Scientist: The target is a STAS-like domain-containing protein from Burkholderia. The site in question spans strands, nearby loops and a helical stretch, and the binder is a nanobody, numbered sequentially along its chain.

Target sequence: MVIRALDLVAQCYSNADGQKVYEAIVRLLSKGEPVVVSFDGVDAVPSSFVNSAFIALLEKFPFDRVKQLLSFRQTTPQINEMIRSRFAFEAERRARSH

Starting nanobody: QVQLQESGGGLVQPGGSLRLSCAASGSISSSSHAGWYRQAPGKQREPVAISQPFGITNYAEPVKGRFTISRDNAQNKVYLQMNSLKPEDTAVYYCWLVRDGDRELSWGQGTQVTVSS

Structure prediction before any mutation:
């Protein structure tokens, strides 16, 4: 499934914006379906959006599963780095804390 | 919408190797996403490997170190090299592709892989 973020939210900014994107993704990942999120029209995203949209998936799915099912297109360097750094931080934190 | 055709499946002994190929009817670029899924009898379809833009790859835990996804954009092909095959790898393998601008994923018809003595 291809999901364009701006089809779901007016902007990719708040925790609430991210939660709407999360709710669309989590249903598809539960079915084992690949999801490509498009950031067409979005220049940057803050950590609040990334945390609620994508990092929250790790509460329901193993990191390996998320990496297999979830990918992104039409991103900017800022969006790529924000997503990468938030997942890297969370993976390191989970590896330390049991 | 691009059409996909898998090939390279077959019967192989445990410990053997197979290389699956997925031919696309349209162009594949560095911005394309591609992957492989499999479905064993009586089970749900599950992801195996994904090839993301810029050479990023990811693998399901049961196949890490044994399977390698690759692609040849010049020939419009996606590959899955499967080594050290186990009976648990027996399934129909499907490729999928989404190109820049596509609104939907494209799926192949599948190729059977059987790992048995």
């Amino acid at each position: 499934m291809v999901i364009r973020a701006l089809d779901l939210v007016a902007q990719c900014y708040s925790n609430a914006d991210g939660q709407k994107v999360y709710e669309a993704i989590v249903r598809l990942l539960s079915k084992g379906e690949p999801v490509v999120v498009s950031f067409d029209g979005v220049d940057a995203v803050p950590s609040s959006f990334v945390n609620s949209a994508f990092i929250a998936l790790l509460e329901k799915f193993p990191f390996d599963r998320v990496k297999q099912l979830l990918s992104f297109r039409q991103t900017t360097p800022q969006i790529n780095e924000m997503i990468r750094s938030r997942f890297a931080f969370e993976a390191e934190r989970r590896a330390r804390s049991h | 919408q691009v059409q996909l055709q898998e090939s390279g499946g077959g019967l192989v002994q445990p410990g053997g190797s197979l290389r699956l190929s997925c031919a696309a009817s349209g162009s594949i670029s560095s911005s394309s996403h591609a992957g492989w899924y499999r479905q064993a009898p009586g089970k749900q379809r599950e992801p195996v490997a994904i090839s993301q833009p810029f050479g990023i790859t990811n693998y399901a835990e049961p196949v890490k170190g044994r399977f390698t996804i690759s692609r040849d954009n010049a020939q419009n092909k996606v590959y899955l090299q499967m080594n050290s095959l186990k009976p648990e790898d027996t399934a129909v393998y499907y490729c999928w592709l989404v190109r820049d601008g596509d609104r939907e994923l494209s799926w192949g018809q599948g190729t059977q892989v059987t790992v048995s003595s």

Colleague: Every structure and binding effect here is computed, not measured. The starting nanobody has no reliable modelled position on the target.

Scientist: Is the nanobody mutant Y59→N + R103→W predicted to bind better, worse or the same?

Colleague: Better, and it becomes the working design. A defined complex appears, with W103 in CDR3 lying against target V2, R4 and S38, while N59 in CDR2 grazes target D64 and Q68. Tryptophan plausibly suits that patch better than an arginine facing another arginine, though the substitutions aren't tested separately.

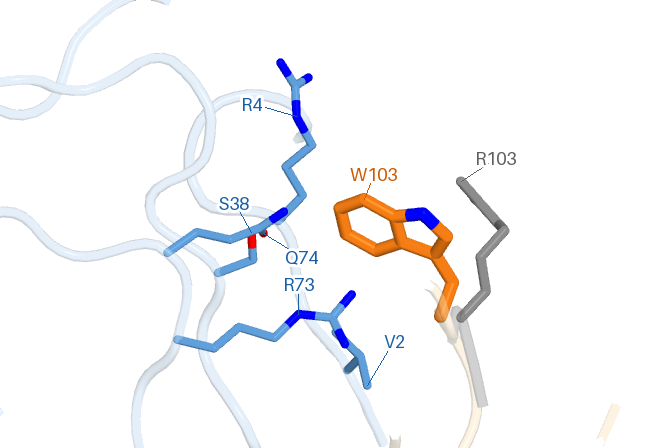
R103→W, with the old side chain gray, the new one orange, and target residues including V2, R4 and S38 blue. Dashes in these pictures mark polar contacts in a single prediction; the text counts only contacts that most of the models share.

Scientist: Is the target expected to be bound less tightly after N59→Q + D100→Y?

Colleague: Yes, far less tightly. D100 in CDR3 has a backbone hydrogen bond to target R73, whereas the mutant has no dependable placement. A bulky tyrosine may disturb that loop, but the contacts don't establish the cause.

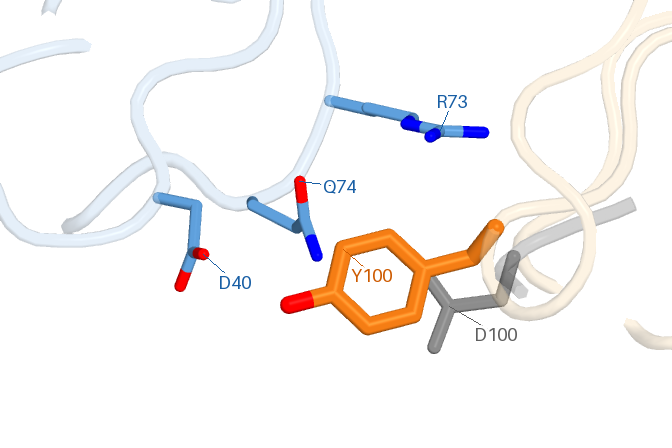
D100→Y overlaid on the earlier pose, near target D40, R73 and Q74.

Scientist: Is S32→D + H33→I + D100→E likely to gain or lose affinity?

Colleague: It's predicted to gain, and all three carry forward. In CDR1, H33 rests on target V36 and R73 and hydrogen-bonds to the F72 backbone; I33 instead sits against V36 and S71. Binder Q52 gains a hydrogen bond to target S71. E100 trades the backbone bond for light contact with target R73 and Q74, and binder position 32 makes no lasting contact either way. Better nonpolar fit may outweigh the lost bonds.

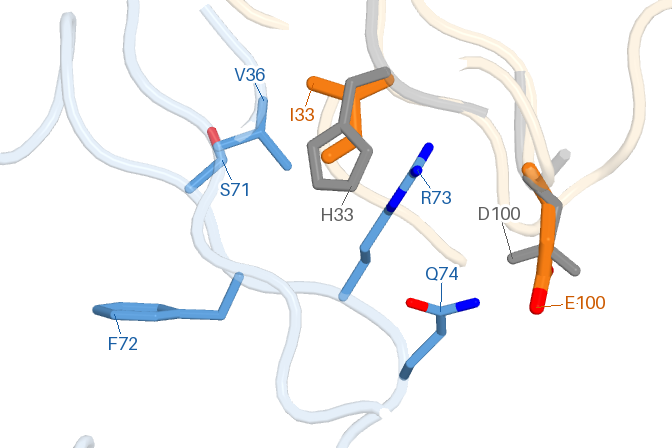
H33→I + D100→E beside target V36, S71, F72, R73 and Q74.

Scientist: How does D102→R + W103→S + L105→R compare with the working design?

Colleague: Its predicted binding is far worse, and no convincing complex forms. Serine gives up the tryptophan's broad surface, and a charge replaces the leucine lying against target M1 and P34. The arginine at binder position 102 might also repel target R73, the backbone hydrogen-bond partner of D102.

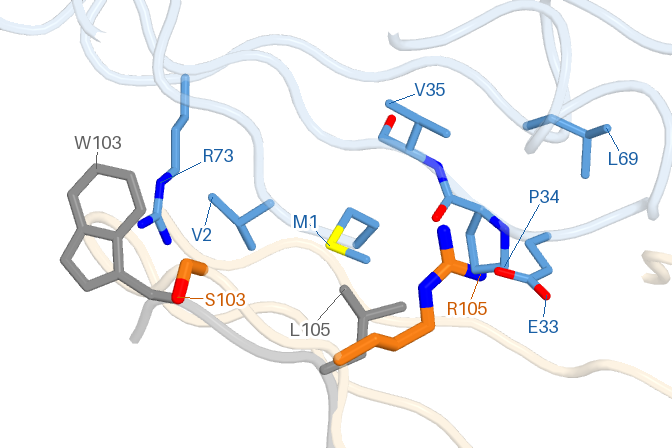
W103→S + L105→R overlaid on the earlier pose, near target M1, V2, P34 and R73.

Scientist: Does Q52→F + N59→L + R99→N loosen the modelled binding?

Colleague: Yes, greatly, leaving the nanobody's position uncertain. Phenylalanine cannot replace Q52's side-chain hydrogen bond to target S71, and leucine puts a greasy group near target D64 and Q68. Either could hurt, as could replacing R99 in CDR3, which has a backbone bond to target R73.

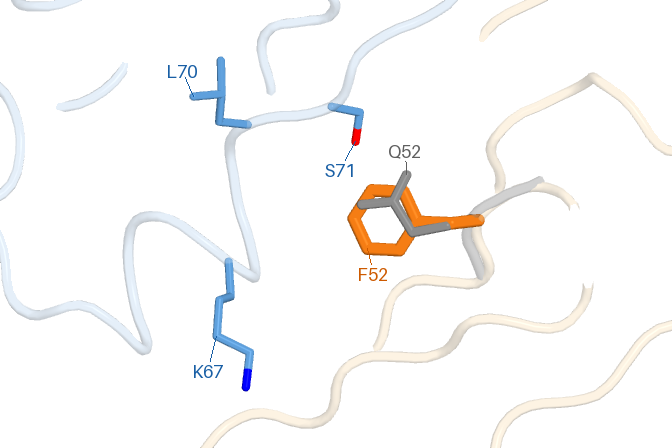
Q52→F overlaid on the earlier pose, near target K67, L70 and S71.

Scientist: Would you expect Q52→H + N59→Q to gain or lose affinity?

Colleague: A gain is predicted, making this the working design. H52 in CDR2 keeps the hydrogen bond to target S71, presses against that residue and adds a bond to the target K67 backbone. Q59, like the asparagine, only brushes target D64 and Q68. The contacts suggest histidine's compact polar ring helps, without isolating its effect.

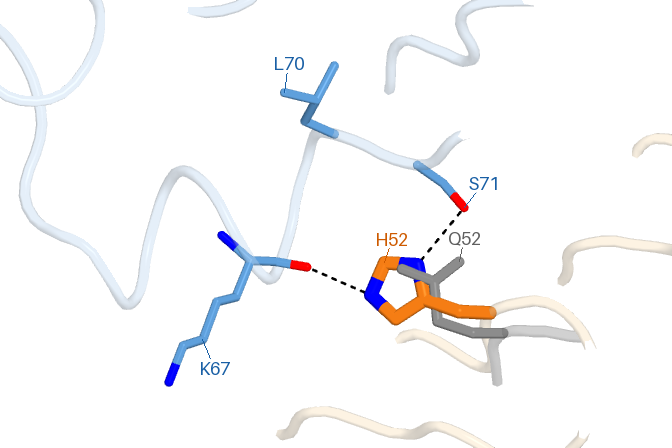
Q52→H beside target K67, L70 and S71.

Scientist: Is I33→V + L105→V better, worse or the same for binding?

Colleague: Worse, by prediction. V33 still meets target V36 and S71, but where L105 covers target M1 and P34, V105 only skims M1. Valine is probably too short to span that nonpolar patch.

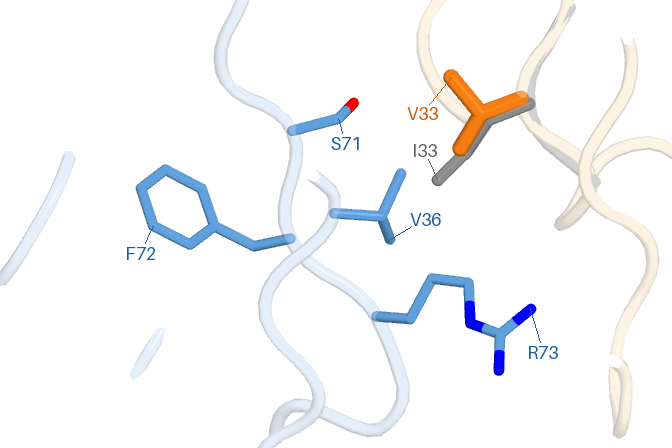
I33→V beside target V36, S71, F72 and R73.

Scientist: Will the target be held less tightly after I33→F + L105→K?

Colleague: Yes, much less in the prediction, which finds no trustworthy arrangement. Phenylalanine may crowd the spot isoleucine fills at target V36 and S71, while lysine brings a charge to nonpolar target M1 and P34.

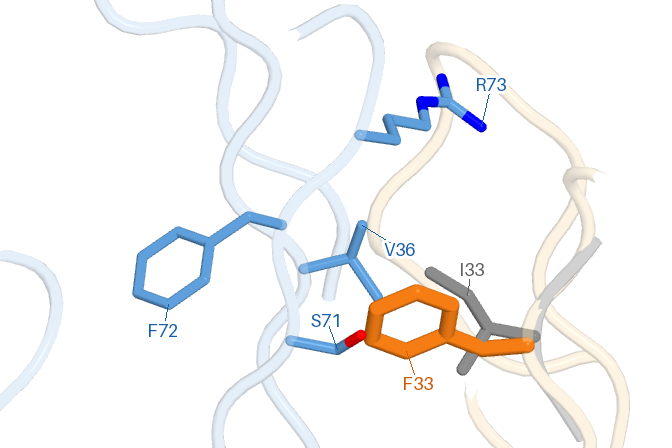
I33→F overlaid on the earlier pose, near target V36 and S71.

Scientist: Which way is affinity likely to move with P53→L + W96→M + G101→E?

Colleague: It's expected to fall sharply, with no settled complex. In the working design, W96 in CDR3 leans on target P34, P53 in CDR2 grazes target S71 and F72, and G101 grazes target R73. Losing the aromatic ring could cost packing, and replacing proline and glycine could reshape both loops.

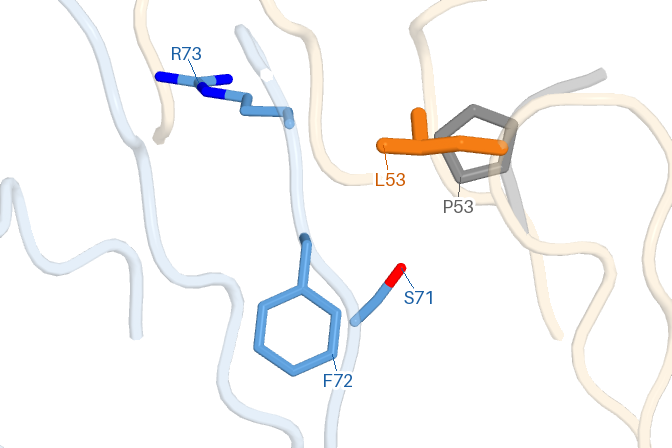
P53→L overlaid on the earlier pose, near target S71, F72 and R73.

Scientist: Does Q59→N + R99→F + L105→F bind better than the working design, worse or equally?

Colleague: Far worse, as computed. F105 actually extends leucine's reach from target M1 and P34 to V2 and V36, F99 keeps the backbone bond to target R73, and binder N58 gains packing on target Q68. Against that, binder Y37 stops packing against target G32, and N59 loses a faint contact with target D64. These changes don't readily explain so large a drop.

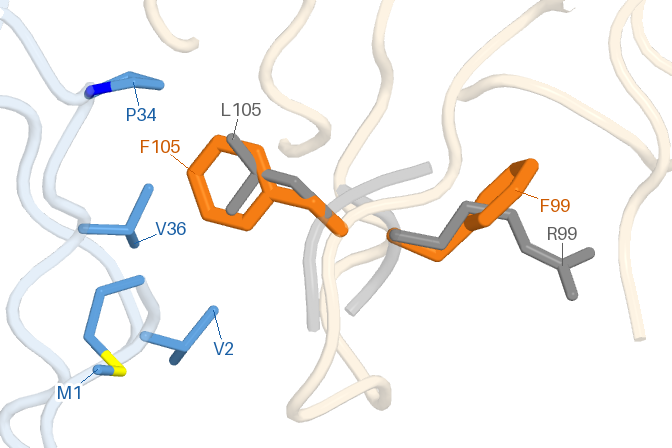
L105→F + R99→F, with target M1, V2, P34 and V36.

Scientist: Should binding weaken after D102→N + E104→A?

Colleague: Yes, it's predicted to weaken. N102 retains the backbone bond to target R73, and A104 skims target V2 as the glutamate does, so the contacts offer no explanation. Removing negative charge from CDR3 might reduce attraction to target R4 and R73.

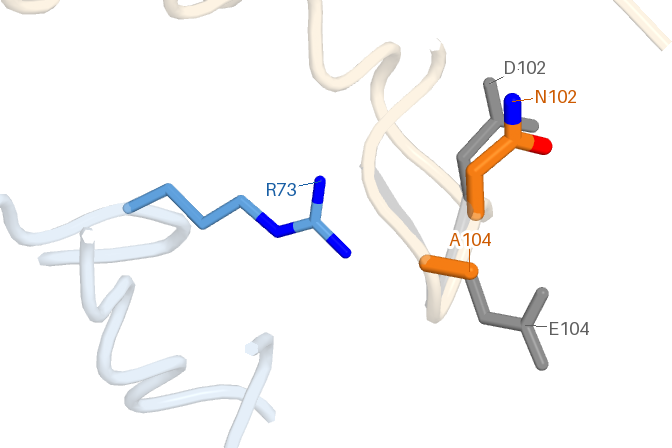
D102→N + E104→A, with target R73.

Scientist: Is a gain or a loss more likely for I33→P + Q59→E + L105→D?

Colleague: A large predicted loss, with no credible docking. Proline may distort CDR1 where isoleucine meets target V36, glutamate puts like charge near target D64, and aspartate is a poor stand-in for leucine against target M1 and P34. Their shares can't be separated.

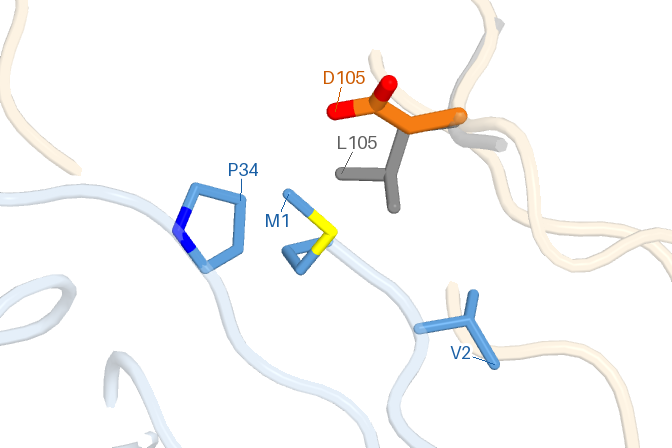
L105→D overlaid on the earlier pose, near target M1, V2 and P34.

Scientist: And G101→Q + D102→E: better, worse or the same?

Colleague: Better in predicted binding, so both join the working design. Q101 lacks even glycine's light touch on target R73, while E102 keeps the backbone bond to it, along with aspartate's charge. The contacts don't account for the gain; a change in CDR3's preferred shape is one possibility.

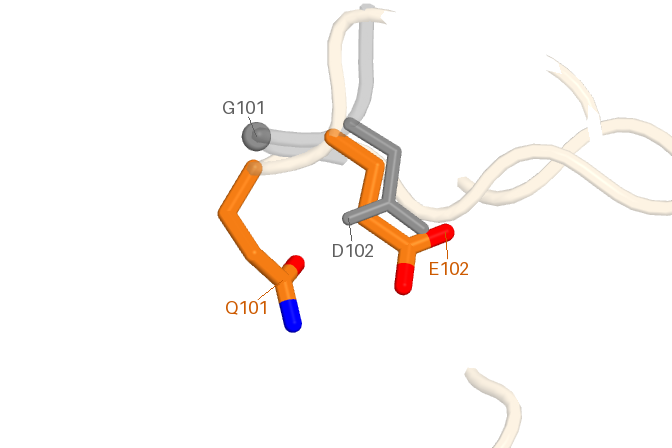
G101→Q + D102→E, with no target residue close enough to draw.

Scientist: Is the modelled grip any looser with I33→L + L105→D?

Colleague: Yes, far looser, and the nanobody can't be placed reliably. Aspartate again replaces leucine's packing on target M1 and P34 with a charge that is probably costly to bury. The altered branching at binder position 33 might also fit target V36 less well, but can't be judged alone.

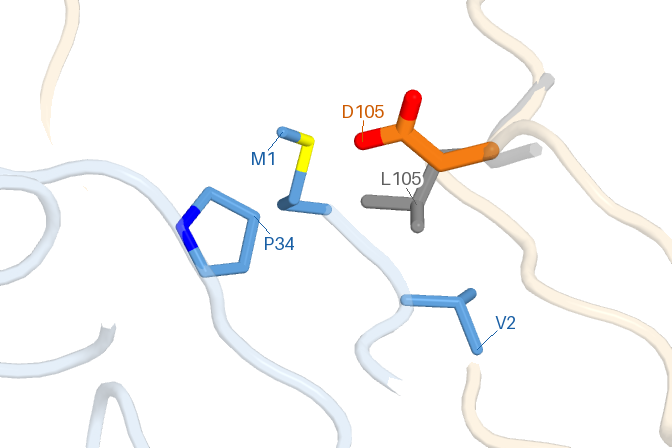
L105→D superimposed on the earlier pose, beside target M1, V2 and P34.

Scientist: Would E102→L + W103→T raise or lower affinity?

Colleague: The prediction lowers it substantially. L102 preserves the backbone bond to target R73, but T103 merely brushes target V2 and R73, where tryptophan covers V2, R4 and S38. The smaller surface is a likely cause, and the lost negative charge may contribute.

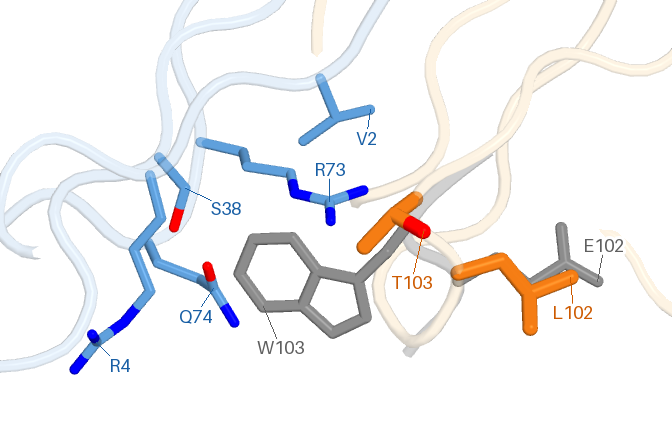
W103→T + E102→L beside target V2, R4, S38 and R73.

Scientist: Where does I50→Q + W103→Q stand against the working design?

Colleague: Its computed binding is far worse, with no clear bound arrangement. I50 in CDR2 ordinarily lies against target Q68, and W103 against target V2, R4 and S38. Flexible, polar glutamines presumably can't supply the same packing at these separate patches.

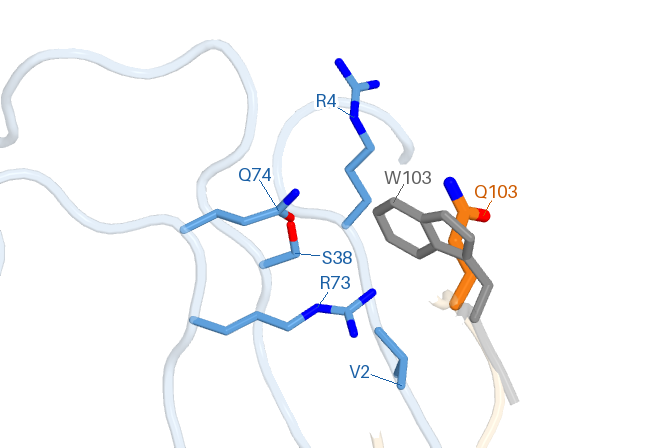
W103→Q beside target V2, R4 and S38.

Scientist: Will the target be bound less tightly after N58→S + V98→L?

Colleague: Yes, far less by prediction, and the complex is unresolved. N58 in CDR2 rests on target K67 and makes backbone and side-chain hydrogen bonds with target Q68, which serine may be too short to sustain. V98 in CDR3 lightly contacts target V2, V36 and R73, where leucine might be cramped.

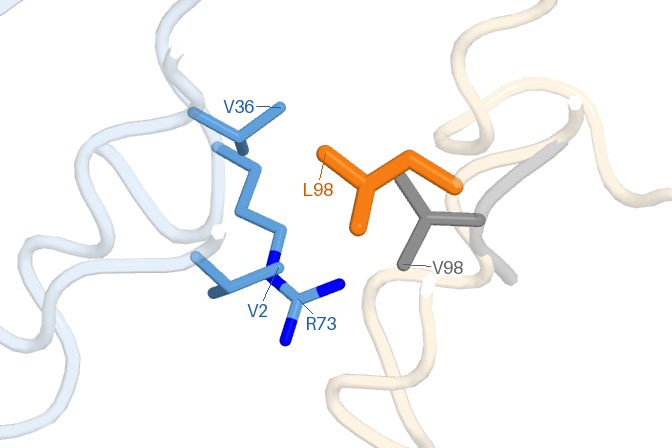
V98→L overlaid on the earlier pose, near target V2, V36 and R73.

Scientist: Which design comes out best overall?

Colleague: The one carrying S32→D + H33→I + Q52→H + Y59→Q + D100→E + G101→Q + D102→E + R103→W. It's predicted to bind far better than the start, with a confidently modelled interface.

Its sequence: QVQLQESGGGLVQPGGSLRLSCAASGSISSSDIAGWYRQAPGKQREPVAISHPFGITNQAEPVKGRFTISRDNAQNKVYLQMNSLKPEDTAVYYCWLVREQEWELSWGQGTQVTVSS

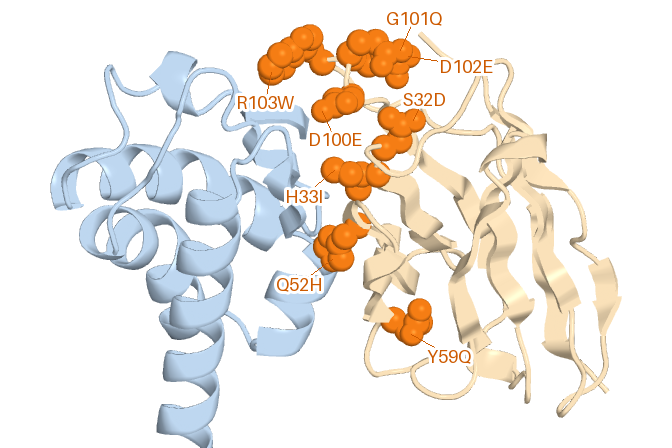
The whole final complex, with the target pale blue, the binder pale orange and side chains that differ from the start as orange spheres.

Scientist: So what does this target want from a binder?

Colleague: The predictions favor well-fitted nonpolar groups over its strands and the adjoining loop: tryptophan at binder position 103 against target V2, R4 and S38, isoleucine at 33 against target V36 and S71, and leucine at 105 against target M1 and P34. Binder Y37, W96 and W107 add aromatic packing around that proline.

Toward the helix, they favor hydrogen-bonding side chains, with binder H52 reaching target S71 and the K67 backbone, and binder N58 engaging target Q68. Binder P47, I50 and A60 also nestle against Q68, and framework K64 forms a salt bridge with target D64. Binder R99, E100 and E102 hold target R73 through backbone hydrogen bonds, in a loop that seems to do best when acidic.

They disfavor mutants that shrink binder W103, shorten, enlarge or charge L105, or put phenylalanine at 52 or serine at 58, although each of those warnings comes from substitutions made in combination.